User: What surface does this 83-residue minibinder cover on its target, a bacterial ankyrin repeat domain-containing protein?

Target: MRKVEMDVYRLHDSILNHWNVTANRLLEQGVDRNARYEDETTPVMWAARAQNVEMVRRLIELGADLQAEDSFGLVAFDHAAIAGEFRMGAYTAASVEIMKLLEENGGHRQ

Starting binder: SNLKLKELKEFAKKFLKEYSQYPAARKILKEVEAMEGKDEVELTEEQIEKIREVLKQAVKESKNKKRAYLVLKVFEDGVKENN

Predicted structure:
């Protein structure tokens, strides 16, 4: 695996696990904040699905593309919504906050 | 980790009921339901793979493919978080 592909993997993996110091370090080192990973997913989609409020805020601050579509035409808002539905049987407080953050910054439901 | 294991089992029950048109989903659902009250019993790698296969089939064939795809993503996240 090439270094660029490894760093993209590490960014997404750290976001999933809420290793936010590591994730921020990778972004500071120049890993693309809009990098495409599995199924054309982006860091903000992974943060939304992982209920990682801190990294959603950070990626918004960095100008991440909140309207990027994965290979199924879905956006970060859709990833936030599904996580809230299935992790707790209803939207969690984290997922509700993430959906609000996304909408306030132009990341609308597809 | 026991909290995340319970979350993954509850996730599996919820989604397998939604995809009960698939015989494999019904079989796995019975196995997961038999685990109720047995907090220490984990989903096996075989059960995880079978759930994955059901969800991948739903992504290809179900009435709402986008939903099935997102459900698969949440399931895969849960599997990664318990490793």
């Amino acid at each position: 695996m090439r270094k660029v592909e490894m760093d993209v993997y590490r960014l997404h993996d750290s976001i999933l696990n809420h290793w936010n110091v590591t994730a921020n370090r990778l972004l500071e080192q120049g890993v693309d904040r809009n990098a495409r990973y599995e199924d054309e997913t982006t860091p903000v989609m992974w943060a939304a699905r992982a209920q990682n409020v801190e990294m959603v805020r950070r990626l918004i601050e960095l100008g991440a593309d909140l309207q990027a579509e994965d290979s199924f035409g879905l956006v970060a808002f859709d990833h936030a919504a599904i996580a809230g539905e299935f992790r707790m049987g209803a939207y969690t407080a984290a997922s509700v906050e993430i959906m609000k953050l996304l909408e306030e910054n132009g990341g609308h439901r597809q | 980790s026991n909290l995340k294991l319970k979350e993954l089992k509850e996730f599996a029950k919820k989604f397998l009921k939604e995809y009960s048109q698939y015989p494999a989903a019904r079989k796995i659902l019975k196995e997961v339901e038999a685990m109720e009250g047995k907090d220490e019993v984990e989903l096996t790698e075989e059960q995880i793979e079978k759930i994955r296969e059901v969800l991948k089939q739903a992504v290809k064939e179900s009435k709402n493919k986008k939903r099935a795809y997102l459900v698969l993503k949440v399931f895969e996240d849960g599997v990664k978080e318990n490793n």

Expert: It covers a patch of helices and loops where the target's hydrophobic L16, F72, L74, I82 and F86 lie among charged D39, R49, E85 and R87. Binder helix 4 makes most of the contacts, helped by helices 1 and 3. All structures and binding effects here are computed, not measured.

User: Each round mutates the parent, the best binder so far. In helix 1, F15 touches target F86; in helix 4, R67 pairs with target E85. Does F15W with R67A make the association less stable?

Expert: Yes, it is predicted to be far less stable. No reliable pose emerges; the lost salt bridge or tryptophan's bulk could be responsible.

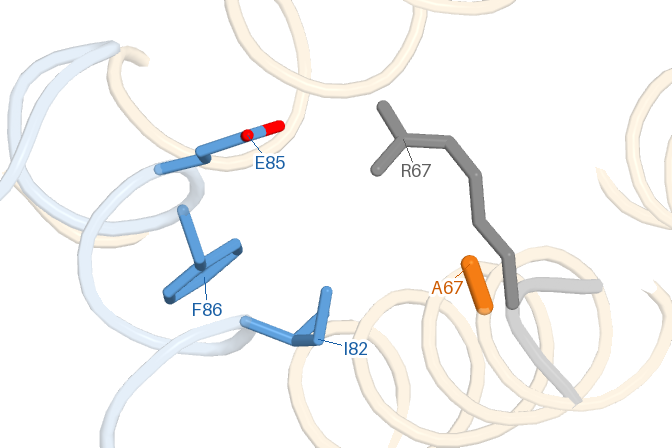
R67A beside target I82, E85 and F86, with the old side chain gray, the new one orange and target residues blue. The close-ups each come from a single predicted structure, whose polar contacts are dashed; the discussion ignores those that don't recur across predictions.

User: Binder E7 and E81 pair with target R87, K14 hydrogen-bonds to target E85's backbone, and helix 4's L70 nestles against target L74, D78, H79 and I82. Would the E7D, K14L, L70F, E81D variant bind less well?

Expert: Yes, far less well in the prediction, with no dependable placement. Shorter acids may not reach the arginine, and phenylalanine may fit leucine's site poorly.

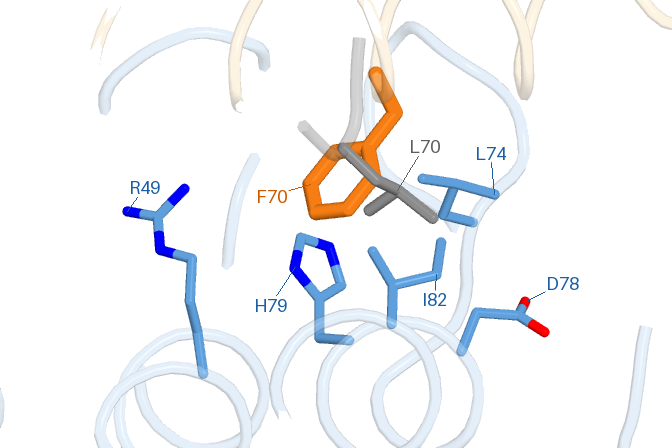
L70F among target L74, D78, H79 and I82.

User: Should I expect E7L, F15S, K66M and R67D to leave binding intact, or change it? The old residues meet target R87, F86, L74 and E85, respectively.

Expert: Expect a large change for the worse. The pose is uncertain, but two salt bridges lose their binder partners, and aspartate may repel target E85.

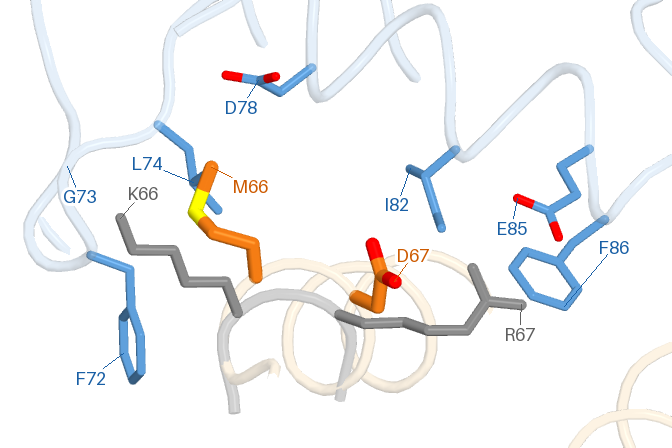
K66M and R67D, overlaid on the parent's pose, near target L74 and E85.

User: R67 pairs with target E85, and helix 4's V74 rests against target R49, I82 and F86. Does the R67W, V74Y variant outperform the parent?

Expert: No, it is predicted to underperform badly, with no convincing pose. Tyrosine may crowd valine's space, while tryptophan cannot replace arginine's charge.

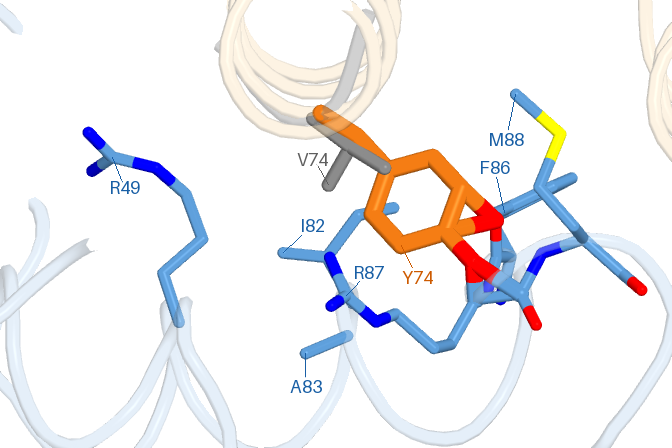
V74Y beside target R49, I82 and F86.

User: Do Y69N, K73Q, V74A and E81K, all in helix 4, disrupt association? Y69 hydrogen-bonds to target D70 and touches target D39, F72 and L74. K73 and E81 pair with target D39 and R87, respectively, and V74 touches target I82.

Expert: Yes, modelled association is severely disrupted. The binder shifts: N69 keeps only target F72, Q73 hydrogen-bonds to target R49, and A74 and K81 merely graze the surface. Binder E7 loses its salt bridge too. Lost packing and charge pairing probably add up.

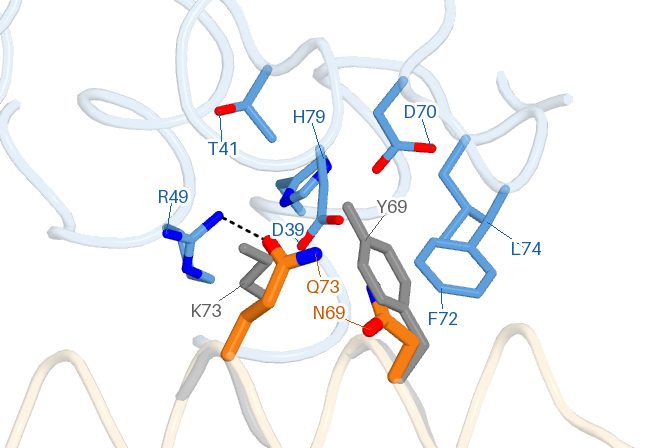
Y69N and K73Q near target D39, R49, D70 and F72.

User: Helix 3's E53 has no lasting target contact, and helix 4's V71 just brushes target I82. Does E53N with V71I make the association less stable?

Expert: No, predicted association becomes more stable, and both mutations enter the parent. I71 rests against target I82 and F86. Its extra carbon plausibly improves hydrophobic packing, though E53N may also contribute.

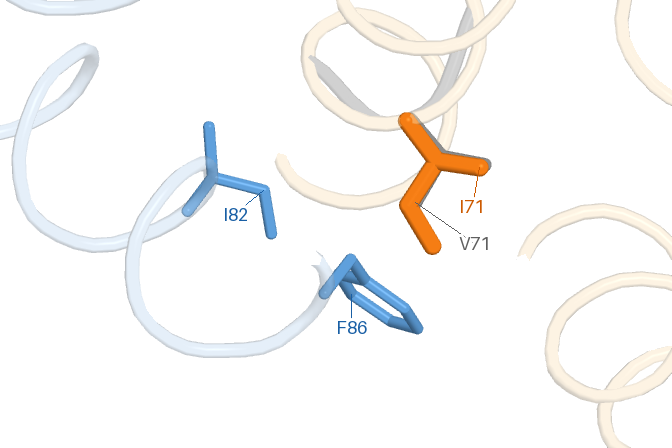
V71I beside target I82 and F86.

User: Helix 1's E10 touches target M88; helix 4's D77 touches target L16 and pairs with target R49. Would the E10P, D77E variant bind less well than this new parent?

Expert: Yes, far less well, as computed. E77 keeps those contacts, but P10 hardly reaches the target, and binder E7 loses its salt bridge and Y69 its hydrogen bond. Proline may distort helix 1.

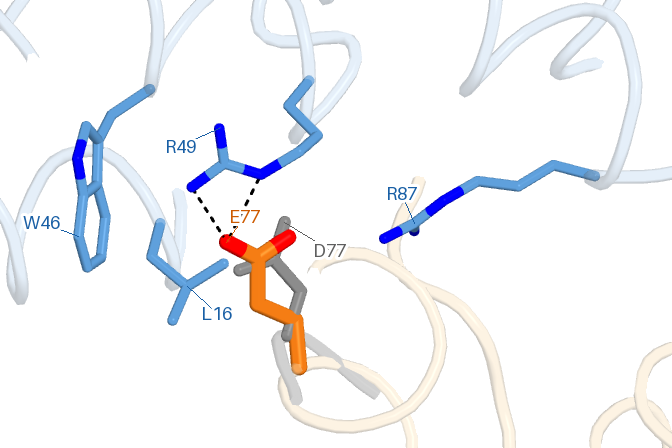
D77E near target L16, W46 and R49.

User: Helix 1's F11 lies against target F86, and D77 pairs with target R49. Should I expect F11Y and D77G to leave binding intact, or change it?

Expert: Expect it to become much worse. Y11 contacts target R87 instead, and G77 only skims target L16. Glycine removes the salt bridge and probably loosens the helix.

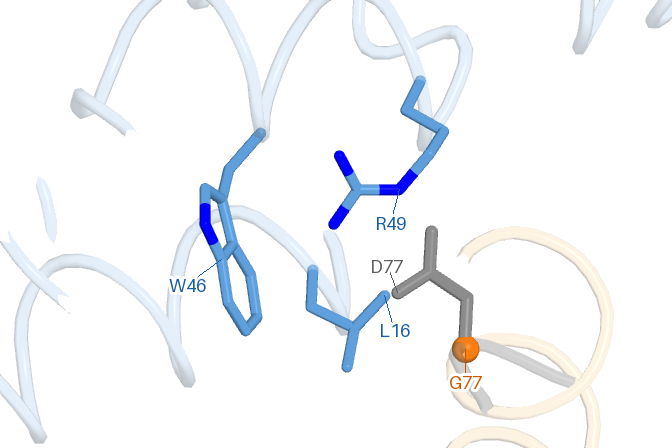
D77G near target L16, W46 and R49.

User: E10 touches target M88, E18 grazes target F86, helix 3's V59 meets target F72, and L70 sits against target L74 and I82. Does the E10W, E18Y, V59I, L70N variant outperform the parent?

Expert: No, it falls far short in the prediction and finds no settled pose. Burying polar asparagine in leucine's place is one plausible cost.

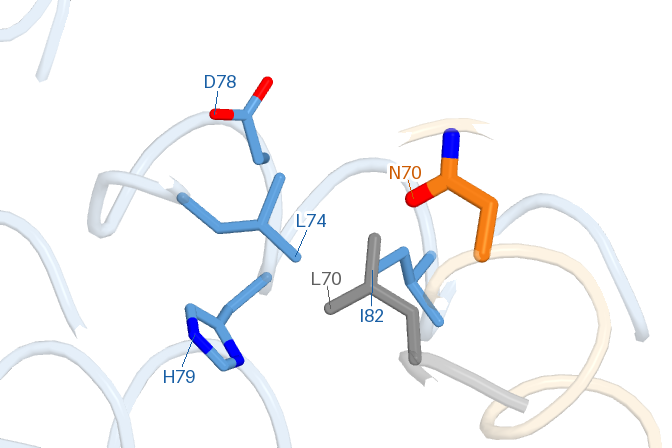
L70N among target L74, D78, H79 and I82.

User: Do F15K, L70I, D77Q and E81V disrupt association? The old residues' partners include target F86, I82, R49 and R87, respectively.

Expert: Yes, computed association is badly disrupted, leaving the placement uncertain. Two salt-bridging acids disappear, and isoleucine's branching may not suit leucine's site.

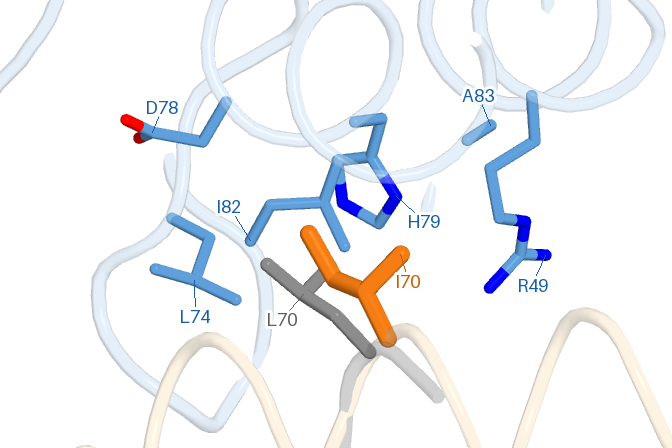
L70I among target L74, H79 and I82.

User: E7 pairs with target R87, E10 touches target M88, and K66 and L70 both meet target L74. Do E7Q, E10Q, K66L and L70K make the association less stable?

Expert: Yes, much less stable in the model, with no trustworthy pose. Lysine at 70 may pay heavily for bringing charge into a partly hydrophobic site.

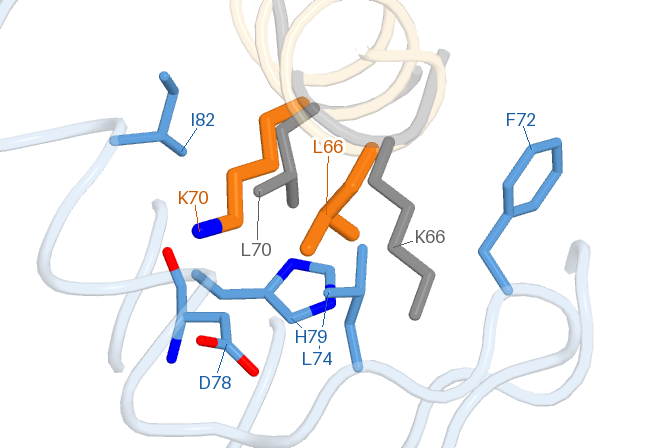
L70K and K66L, overlaid on the parent's pose, near target F72, L74 and I82.

User: F11 and I71 touch target F86, Y69 hydrogen-bonds to target D70, and helix 3's Q47 makes no persistent contact. Would the F11Q, Q47K, Y69K, I71V variant bind less well?

Expert: Yes, predicted binding is far weaker. Q11 hydrogen-bonds to target F86's backbone and V71 still meets target I82 and F86, but K69 retains only target F72. Losing tyrosine's broad contact is a likely cause.

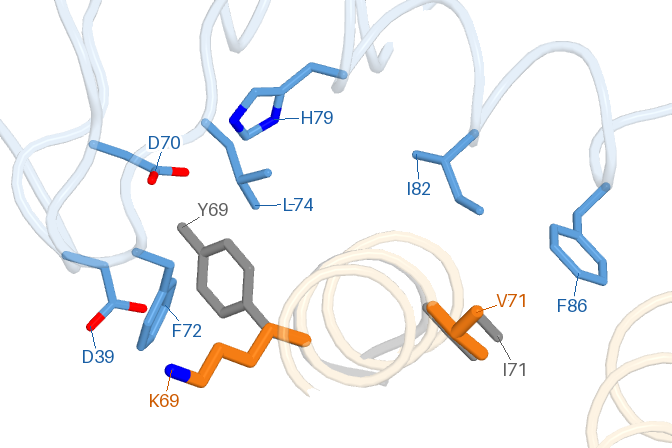
Y69K and I71V near target D70, F72, I82 and F86.

User: K73 pairs with target D39, and V74 lies against target R49 and I82. Should I expect K73H and V74D to leave binding intact, or change it?

Expert: Expect a steep decline. No clear pose forms. Mostly neutral histidine probably pairs poorly with the acid, and aspartate is costly to bury against isoleucine.

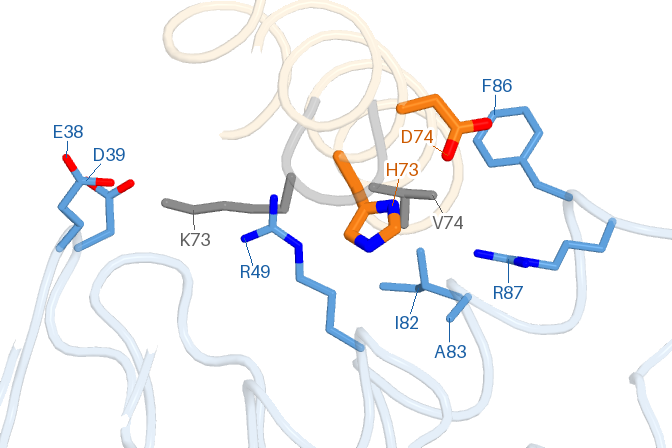
V74D and K73H near target D39, R49 and I82.

User: E18 grazes target F86, V59 touches target F72, and R67 and D77 pair with target E85 and R49. Does the E18R, V59Y, R67W, D77P variant outperform the parent?

Expert: No, it is predicted to underperform by a wide margin, without a reliable pose. Both salt bridges are forfeited, and proline may kink helix 4.

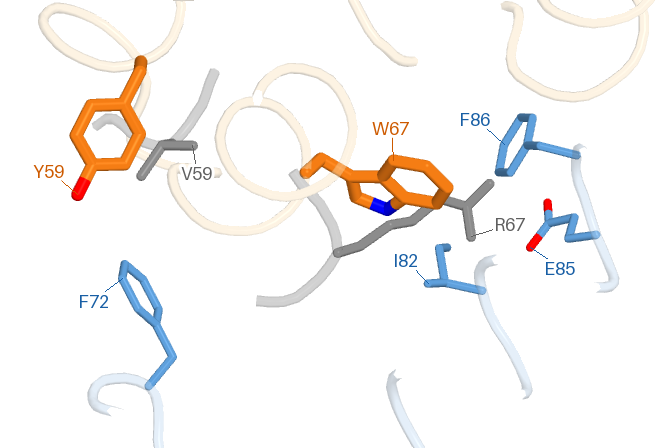
R67W and V59Y, overlaid on the parent's pose, near target F72 and E85.

User: Binder E7, R67 and K80 pair with target R87, E85 and E38, respectively, and F11 touches target F86. Do E7M, F11Q, R67K and K80Y disrupt association?

Expert: Yes, severely, according to the prediction. M7 reaches target F86 and Q11 hydrogen-bonds to target E85's backbone, but K67 and Y80 disengage. The new contacts apparently cannot replace the salt bridges.

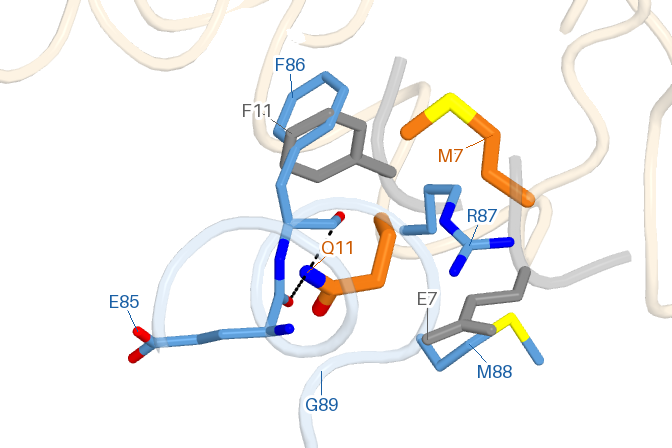
E7M and F11Q near target E85, F86 and R87, with the parent overlaid on the new pose.

User: F11 meets target F86, Y69 target D70, and K80 target L16 and E38; loop residue E36 has no regular partner. Do F11Q, E36D, Y69K and K80Y make the association less stable?

Expert: Yes, far less stable as modelled. Q11 and Y80 hydrogen-bond to target F86's backbone and target D13, respectively, and K69 pairs with target D39. These gains seemingly fail to offset losing the ring at 69 and the charge at 80.

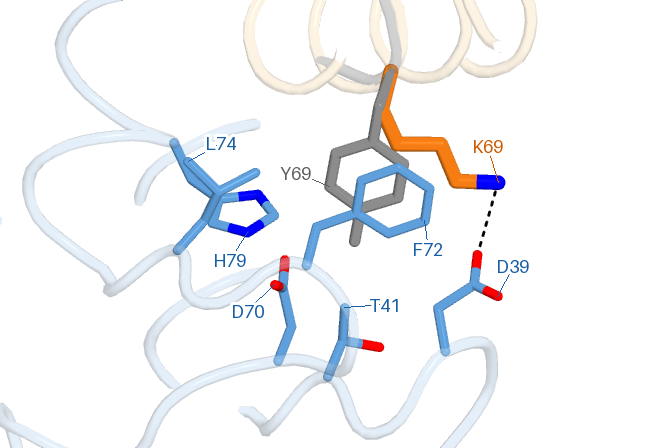
Y69K near target D39, D70, F72 and L74.

User: F11 and F15 both lie against target F86, while E36 and helix 2's I28 make no sustained contact. Would the F11V, F15A, I28A, E36D variant bind less well?

Expert: No, it is predicted to bind better, and it becomes the parent. V11 and A15 only brush target F86, while binder K14 gains packing against target E85. The contacts don't really explain the gain; smaller side chains might let the helices settle differently.

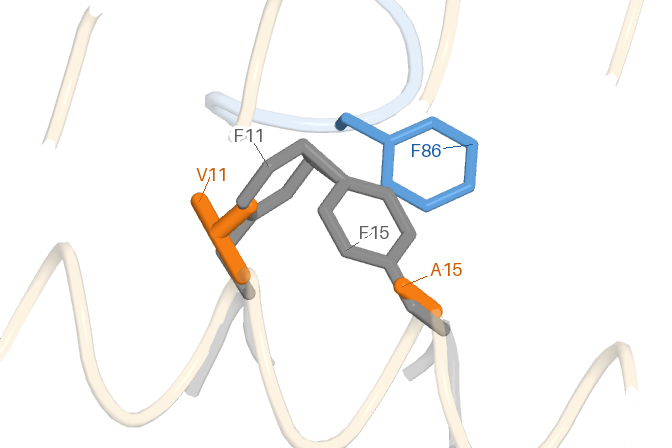
F11V and F15A beside target F86.

User: K66 touches target L74, and L70 touches target L74, D78, H79 and I82. Should I expect K66Q and L70H to leave binding intact, or change it?

Expert: Expect a change, much for the worse. H70 keeps leucine's neighbours and Q66 hydrogen-bonds to target F72's backbone, but binder Y69 loses its hold on target D70 and L74. Dislodging that tyrosine may be the cost.

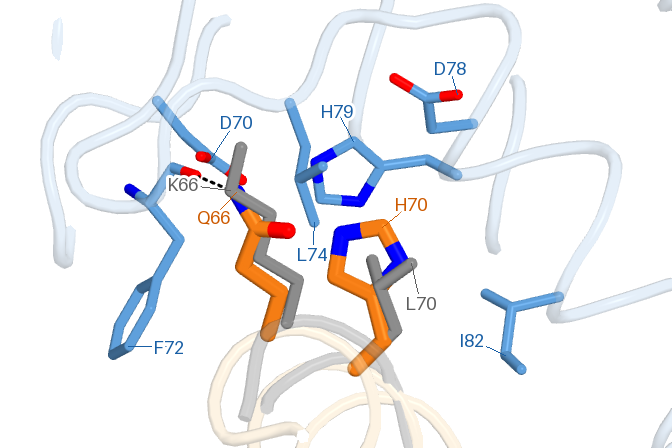
L70H and K66Q near target D70, F72, L74 and H79.

User: E7, R67 and K80 pair with target R87, E85 and E38, and V74 touches target R49, I82 and R87. Does the E7Q, R67M, V74I, K80A variant outperform the parent?

Expert: No, it underperforms in the prediction. I74 adds contact with target A83, but the lost salt bridges probably outweigh that.

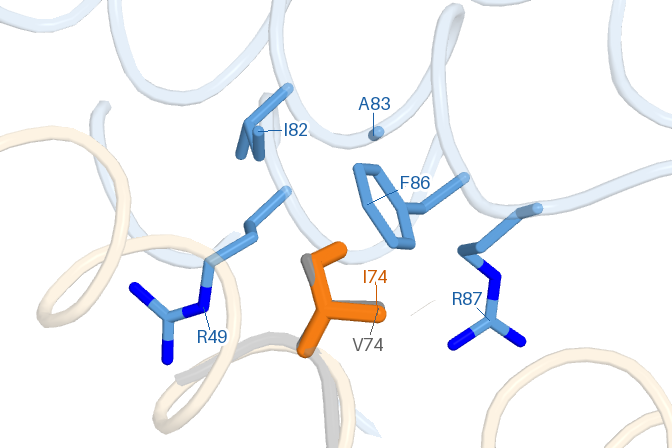
V74I among target R49, I82, A83 and R87.

User: Which design comes out best overall?

Expert: The one carrying F11V, F15A, I28A, E36D, E53N and V71I. It is predicted to bind far better than the start, with a confidently modelled interface.

Final binder: SNLKLKELKEVAKKALKEYSQYPAARKALKEVEAMDGKDEVELTEEQIEKIRNVLKQAVKESKNKKRAYLILKVFEDGVKENN

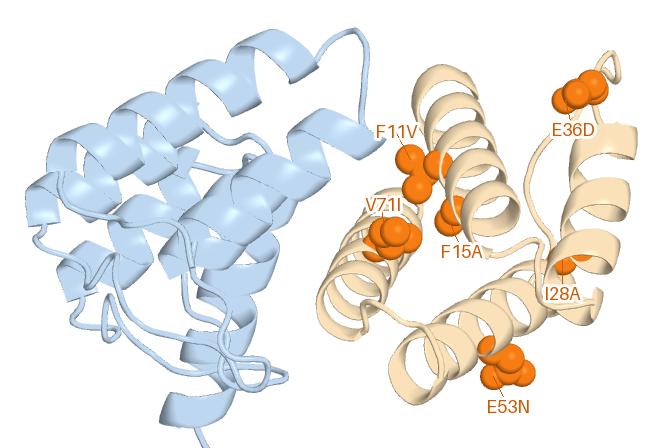
The final complex, with the target pale blue, the binder pale orange and side chains that differ from the start as orange spheres.

User: What does this target want from a binder?

Expert: The predictions favor an interface carried by binder helix 4. That means tyrosine at 69 to cover target F72 and L74 and hydrogen-bond to target D70, leucine at 70 against target L74 and I82, isoleucine at 71 against target I82 and F86, and a compact hydrophobic residue such as valine at 74.

Around that core they favor complementary charges: binder R67, K73 and K80 facing target E85, D39 and E38, binder D77 facing target R49, and binder E7 and E81 facing target R87. Aromatic rings at binder 11 and 15 appear dispensable.

They disfavor proline or glycine in the contacting helices, polar or aromatic residues at 70 and 74, and giving up salt bridges for scattered new contacts. Because every round combines mutations, each single-position preference remains an inference.